The target is a phosphopantetheine attachment site domain protein from Micromonosporaceae, and the sequence used here may represent just one domain of it.

Target sequence: MTTTTRTEIEIADWLTERVAYYLETPAEGVDRSAQLSDLGFDSVYAMTLSGDIEEWLNIEIDATVAWDHPTVLALAGYLHERLTGG

The site is largely helical. Target Y21, Y22, V44, Y45, M47 and W67 offer nonpolar surface, while D52, E54 and E55 form an acidic patch, and loops add E24, D42 and the stretch from I61 to T64. The binder is an antibody Fv with a heavy chain (HC) and a light chain (LC), numbered sequentially along each chain.

Starting design: VH: EVQLEESGGGLVTPGGSLRLSCAASGYTGRFLLMSWVRQTPEKRLEWVAFILYESGYKSYPDTVKGRFTISRDDAKNTLYLQMSSLQSEDTAMYYCTRLDSRGLQYWGRGTTLTVSS VL: QAVVTQESALTTSPGETVTLTCRSSTGADPDRLVVNWVQEKPDHLFTGLIGATSKRIAGVPVRFSGSLIGGKAALTITGAQTEDEAIYFCALIDHKPAVFGGGTKLTVL

In silico complex, binder last:
Amino acid sequence: MTTTTRTEIEIADWLTERVAYYLETPAEGVDRSAQLSDLGFDSVYAMTLSGDIEEWLNIEIDATVAWDHPTVLALAGYLHERLTGG
Amino acid sequence: EVQLEESGGGLVTPGGSLRLSCAASGYTGRFLLMSWVRQTPEKRLEWVAFILYESGYKSYPDTVKGRFTISRDDAKNTLYLQMSSLQSEDTAMYYCTRLDSRGLQYWGRGTTLTVSS
Amino acid sequence: QAVVTQESALTTSPGETVTLTCRSSTGADPDRLVVNWVQEKPDHLFTGLIGATSKRIAGVPVRFSGSLIGGKAALTITGAQTEDEAIYFCALIDHKPAVFGGGTKLTVL
Repeated sequence: MTTTTRTEIEIADWLTERVAYYLETPAEGVDRSAQLSDLGFDSVYAMTLSGDIEEWLNIEIDATVAWDHPTVLALAGYLHERLTGG
Repeated sequence: EVQLEESGGGLVTPGGSLRLSCAASGYTGRFLLMSWVRQTPEKRLEWVAFILYESGYKSYPDTVKGRFTISRDDAKNTLYLQMSSLQSEDTAMYYCTRLDSRGLQYWGRGTTLTVSS
Repeated sequence: QAVVTQESALTTSPGETVTLTCRSSTGADPDRLVVNWVQEKPDHLFTGLIGATSKRIAGVPVRFSGSLIGGKAALTITGAQTEDEAIYFCALIDHKPAVFGGGTKLTVL
């Protein structure tokens, strides 16, 4: 069985929409290179985002992933590597 | 004002099945997470199921995995816990909880499950 | 397996300030976790007090406050009242198994 490999751009776009959802802001207002904590993203959002990622990508990640890769772009790169590396 | 009301508890023999329900009312904000928590006769609190509101991601501890299933009906604003293969260790008061976008947790009044021969 | 540790019991008097603490056995930074405080009163009445470490739920008296002190989550009651006699649980919540502390029985004499 072949899983669809998502591009880093697709992952970044999805993360942007998810962050925008949690922050209640338009997606175009999300600075993808800004620290998530500087955008107001807190532990409640990080916890729920990690679960959303596991559900979406069917991978297992730590609840702390948004602090370890603390921008949309960094997190997208990490997730893309998890899907293609290893 | 959030109001959570559990129902469906009762007396069940070991090996039996039961479904708990939790109706929510009185709140128009966003919830992020809904869960079931139980308090055992020893007064321990244990999370037994989570569901994330947006994605539907579900999580269970190993003690109930494979026996309990959390689900929801958004049209009825109702959370469910389907329990099977019940054992005496599942005897507890079961509460539904909800976590809002500010990180605040709301609790229902609880419903009692007794698993006994 | 994370264990969440709370004082088993504390005694205070009306008007006193008392602080309850909550620590994870893993040493996890509580800034990275969702920390909730919940009060249990007789007949299994559970009331959320504090969420996200420091946010008071609507209707909770201002004498209850939550904070981080020395790597622990803390619930402080400033000017304790006799009706505050209860069991207080902290919870560390994430998308993996959530963990509650064993509860602190607060006695107000």

All structures and effects on binding described here are computed, resting on a model's assessment of the predicted interface and not on measurement. Each round applies one or more changes to the incumbent, the best design so far, and is judged against it.

Round 1 combines HC Y53H/LC R32K and is predicted to destabilize the complex. In the incumbent, HC Y53 in CDR-H2 only grazes target Y21, while LC R32 in CDR-L1 lies against target T64 and W67 and forms a salt bridge with D68. The variant cannot be placed reliably on the target, so its contacts are unknown and neither change can be singled out.

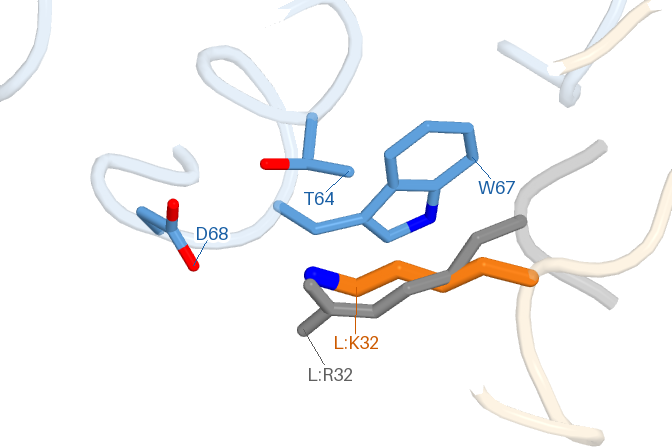
LC R32K laid onto the earlier pose near target T64, W67 and D68, with the old side chain gray, the new one orange and target residues blue. Only one of the repeated predictions is pictured each time, with dashes for its possible hydrogen bonds; only those that persist from model to model count as bonds in the text.

With HC L32I/L52I in round 2, predicted binding is weaker. HC L32 in CDR-H1 nestles among target Y22, V44, Y45 and T48, and HC L52 in CDR-H2 rests on T48 and G51. Isoleucine is just as hydrophobic but branches closer to the backbone. No dependable pose emerges, and shape may matter at one or both positions.

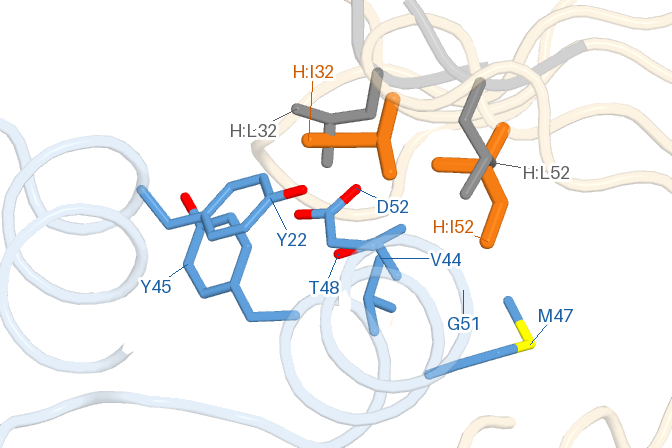
HC L32I/L52I with target Y22, V44, Y45, T48 and G51.

Round 3, HC L52M/HC D100E/LC P30I, scores below the incumbent. Methionine replaces the leucine on target T48 and G51 with a more flexible chain. HC D100 in CDR-H3 only brushes target V44, and LC P30 has no consistent contact, though proline may help shape CDR-L1. The variant's placement is uncertain, and the cause remains open.

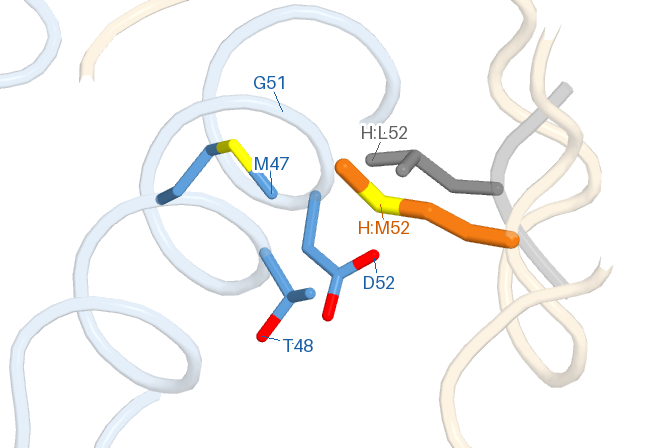
HC L52M with target M47, T48, G51 and D52.

In round 4, HC L32A alone is predicted to impair binding. Alanine's methyl group can cover little of the surface that leucine occupies across target Y22, V44, Y45 and T48. The model finds no convincing arrangement, which suggests that this hydrophobic contact helps seat the antibody.

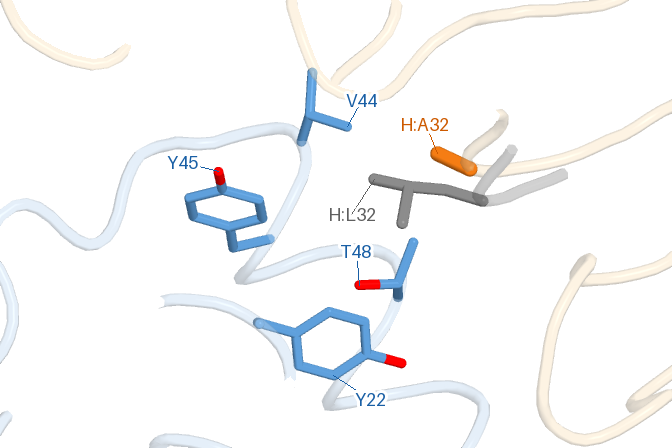
HC L32A with target Y22, V44, Y45 and T48.

The modelled interface deteriorates in round 5, with HC L33W/L99F/D100I. HC L33 originally lies against target M47, HC L99 skims V44 and M47, and HC D100 skims V44. The changes add two aromatic rings and remove a charge near this nonpolar patch. Crowding is plausible, but there is no trustworthy pose in which to check it.

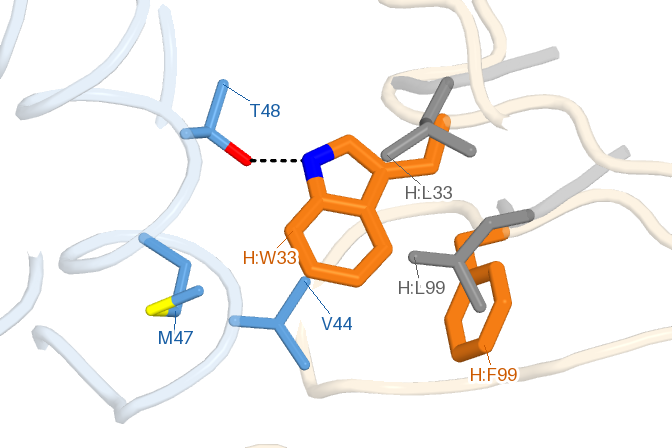
HC L33W/L99F with target V44, M47 and T48.

Round 6 makes HC S55D, and predicted binding is much weaker. This CDR-H2 serine forms a hydrogen bond with target D52 and sits against D52 and E55. Aspartate exchanges a hydrogen-bond donor for a negative charge beside those acids. Repulsion is a likely explanation, although the variant's position is unresolved.

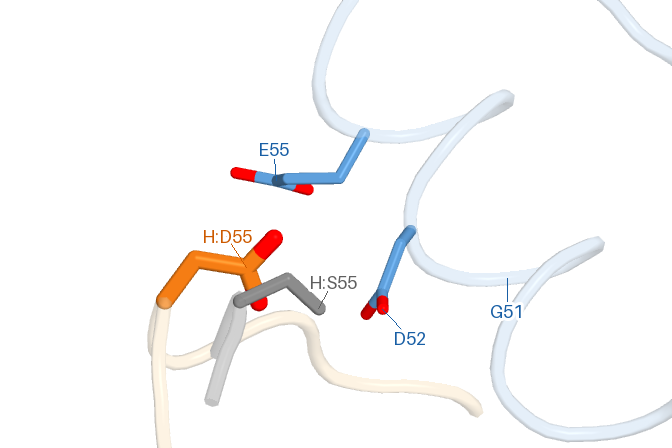
HC S55D laid onto the earlier pose beside target G51, D52 and E55.

LC R32W, in round 7, scores about level with the incumbent. The pose shifts: instead of reaching target T64 and D68, the residue meets S37, F41, D42 and A46, still touches W67, and hydrogen-bonds to S43 through its backbone. Elsewhere, HC L99 gains contact with target V44, LC V34 with D42, and the HC S101 backbone bonds to Y45. However, HC R30 loses its bond to the target Y22 backbone and HC L32 leaves T48. Gains and losses appear to cancel, and the change is not kept.

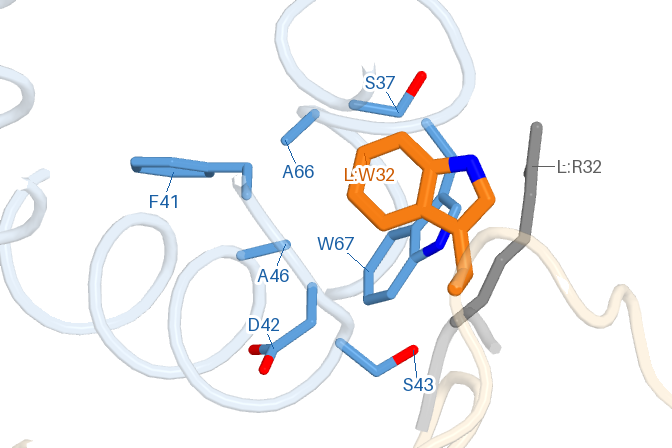
LC R32W, with the old binder laid onto the new pose, near target S37, F41, D42, S43, A46 and W67.

Round 8 introduces LC A52M, which is predicted to destabilize the complex. The CDR-L2 alanine makes only glancing contact with target V44. Methionine may need more room than is available, but the variant yields no reliable structure to show this.

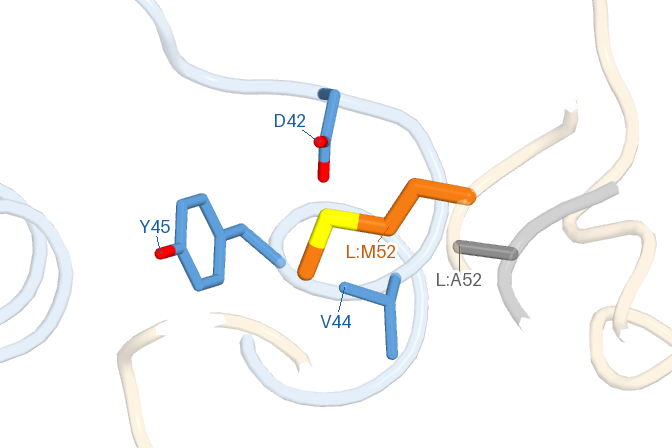
LC A52M with target D42, V44 and Y45.

In round 9, HC S55V/LC R32F/LC H95W scores far below the incumbent. Valine lacks the hydroxyl that binds target D52, and phenylalanine cannot pair with D68. Tryptophan enlarges LC H95, a CDR-L3 residue that fits against target G51 and A63 and hydrogen-bonds to E54. Each change disturbs a polar contact, and with the pose undetermined their effects cannot be separated.

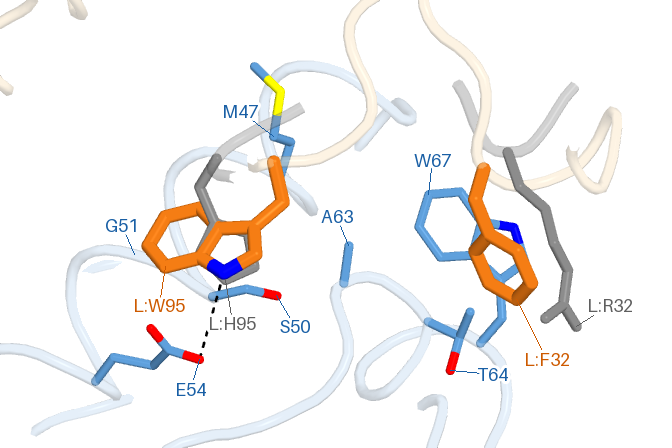
LC H95W/R32F with target G51, E54, A63, T64 and W67.

HC S55Q, in round 10, is predicted to impair binding severely. Glutamine is neutral and can donate hydrogen bonds, so repulsion cannot account for this loss. Its amide may be poorly placed to replace the serine's bond to target D52, though the model offers no firm geometry.

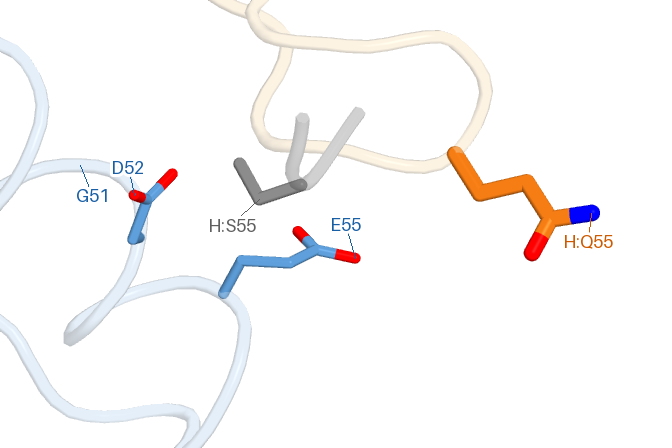
HC S55Q laid onto the earlier pose beside target G51, D52 and E55.

Predicted binding is weaker with LC R32Y in round 11. Tyrosine gives up the charge that pairs with target D68, and the variant has no well-defined pose. Tryptophan lacks that charge too and scores level, so the salt bridge is an incomplete explanation. The smaller ring may not support the alternative packing that tryptophan finds.

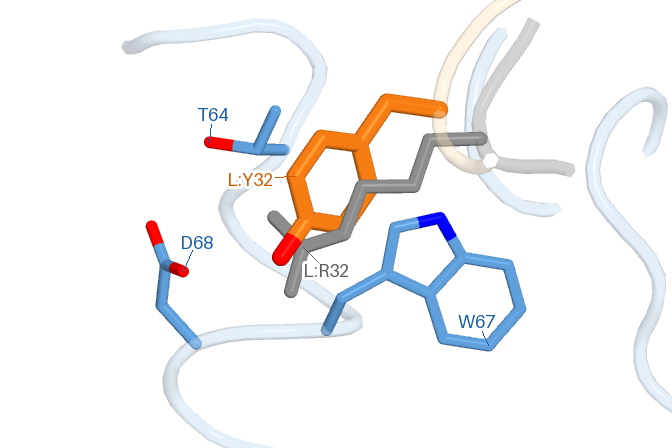
LC R32Y with target T64, W67 and D68.

With HC Y57I in round 12, the modelled interface deteriorates. The CDR-H2 tyrosine lies over target G51, E54 and E55 and hydrogen-bonds to E54. Isoleucine has neither a flat ring nor a hydroxyl and probably suits this acidic surface less well. Its actual contacts cannot be established.

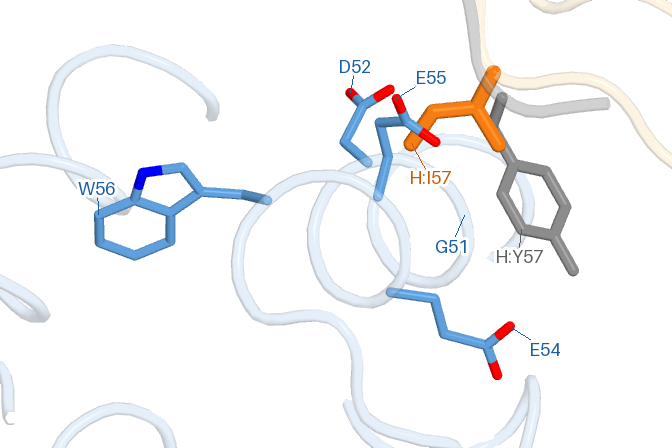
HC Y57I laid onto the earlier pose near target G51, E54 and E55.

Round 13 pairs HC E54A/LC D31E and is predicted to stabilize the complex. HC E54 in CDR-H2 touches target R18 and Y21 and forms a salt bridge with R18, whereas alanine retains only the Y21 contact. LC residue 31 grazes target S43 both before and after. No new contact explains the gain. Removing a negative charge near an acidic surface may outweigh the salt bridge, but neither change is tested alone. Both pass into the new incumbent.

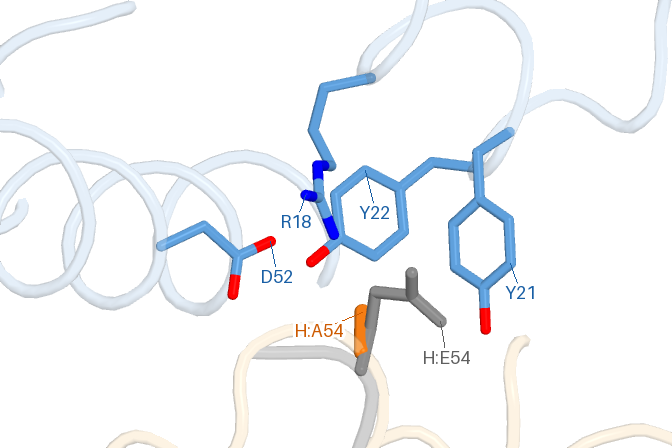
HC E54A with target R18, Y21, Y22 and D52.

In round 14, HC Y57G/LC R32K/LC P97A is predicted to improve binding. Glycine gives up the tyrosine's packing and its bond to target E54, leaving a faint contact with E55. At LC position 32, arginine touches target W67 and pairs with D68, while lysine lies along T64 and W67 without the salt bridge. LC residue 97 in CDR-L3 has no lasting contact in either form. LC H95 gains packing on target E54, and HC L52 loses T48. These contacts do little to explain the result. All three changes are carried forward, including the lysine that accompanied a loss in round 1.

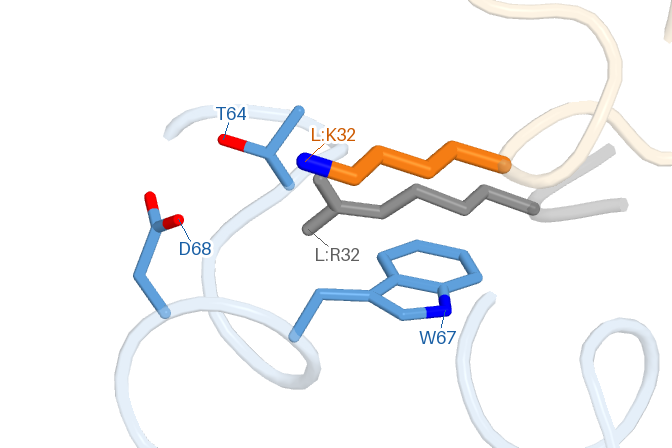
LC R32K with target T64, W67 and D68.

Round 15, HC S55T, scores below the incumbent. Threonine preserves the hydrogen bond to target D52 and the packing on D52 and E55. The extra methyl group may carry a subtle cost, but the contacts do not reveal it.

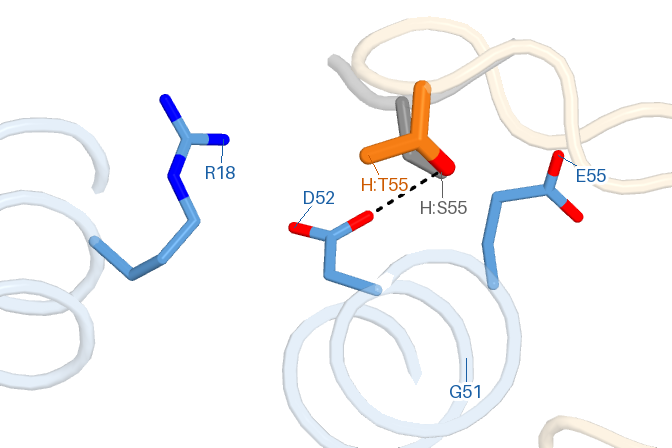
HC S55T with target R18, G51, D52 and E55.

HC S55K/LC K55Y leaves predicted binding essentially unchanged in round 16. The new HC lysine stays against target D52 and E55 but loses the hydrogen bond and approaches the like-charged R18. In CDR-L2, tyrosine surrenders the salt bridge from LC K55 to target D42 and finds no steady replacement, while HC L33 picks up contact with M47. A positive charge among the acids may offset the losses, so HC position 55 does not seem limited by size alone. Neither change is kept.

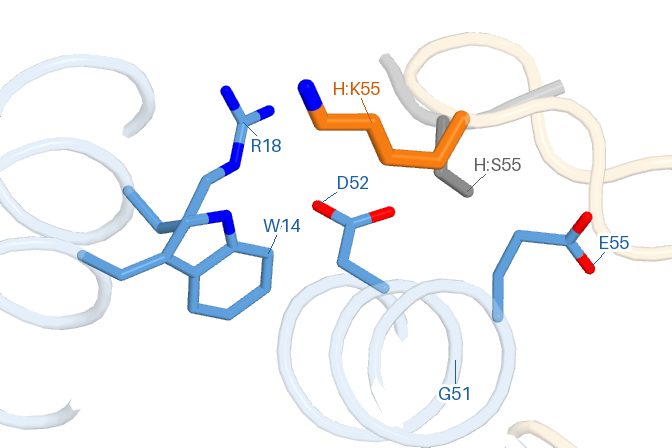
HC S55K with target R18, D52 and E55.

Round 17 makes HC G57Y, and the modelled interface improves. Where glycine scarcely reaches target E55, the restored tyrosine covers G51, E54 and E55 and again hydrogen-bonds to E54. HC L33 gains contact with target M47, HC L52 with T48, and LC H95 with I61. This single change is kept, and it suggests that the gain in round 14 comes from one or both LC changes, despite the glycine.

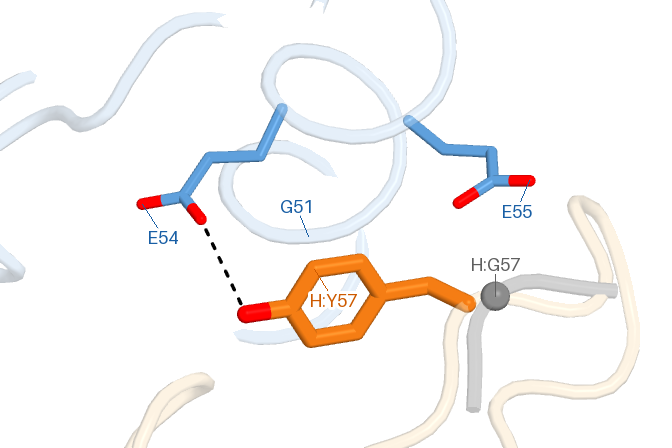
HC G57Y with target G51, E54 and E55.

The round 17 design is the best overall. It differs from the start by HC E54A and LC D31E/R32K/P97A, scores far above it, and has a confidently predicted interface.

Final design: VH: EVQLEESGGGLVTPGGSLRLSCAASGYTGRFLLMSWVRQTPEKRLEWVAFILYASGYKSYPDTVKGRFTISRDDAKNTLYLQMSSLQSEDTAMYYCTRLDSRGLQYWGRGTTLTVSS VL: QAVVTQESALTTSPGETVTLTCRSSTGADPEKLVVNWVQEKPDHLFTGLIGATSKRIAGVPVRFSGSLIGGKAALTITGAQTEDEAIYFCALIDHKAAVFGGGTKLTVL

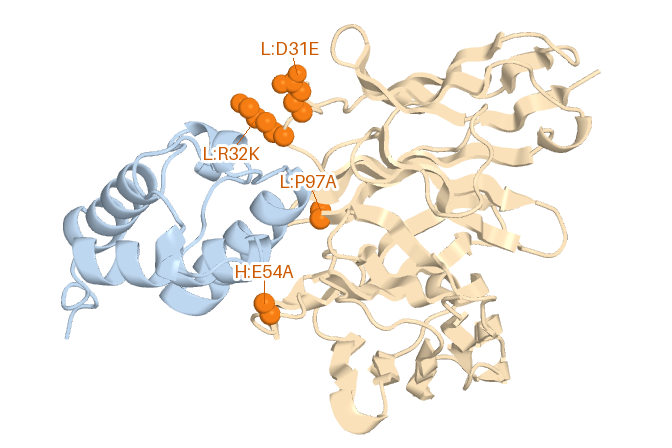
The whole final complex, with the target pale blue, the binder pale orange and side chains that differ from the start as orange spheres.

Against this target, the predictions favor well-fitted hydrophobic side chains on the nonpolar surface and hydrogen-bond donors facing the acids. The clearest preferences are leucine at HC 32, against target Y22, Y45 and T48; serine at HC 55, bonded to D52; and tyrosine at HC 57, spread over G51 and bonded to E54. Less directly tested support comes from HC L33 and L52 and LC V34 along the same helix, and from LC H95, which reaches from target M47 to A63 and bonds to E54 and the I61 backbone. HC R30, LC K55 and LC K96 supply positive partners for target E24, D42 and E54, respectively.

Alanine at HC 54 and lysine at LC 32 are favored only in the combinations tried, but they indicate that salt bridges to target R18 and D68 are dispensable. The predictions argue most strongly against aspartate or glutamine at HC 55, and also against threonine there, alanine at HC 32, isoleucine or glycine at HC 57, tyrosine at LC 32, and extra bulk near target V44 and M47.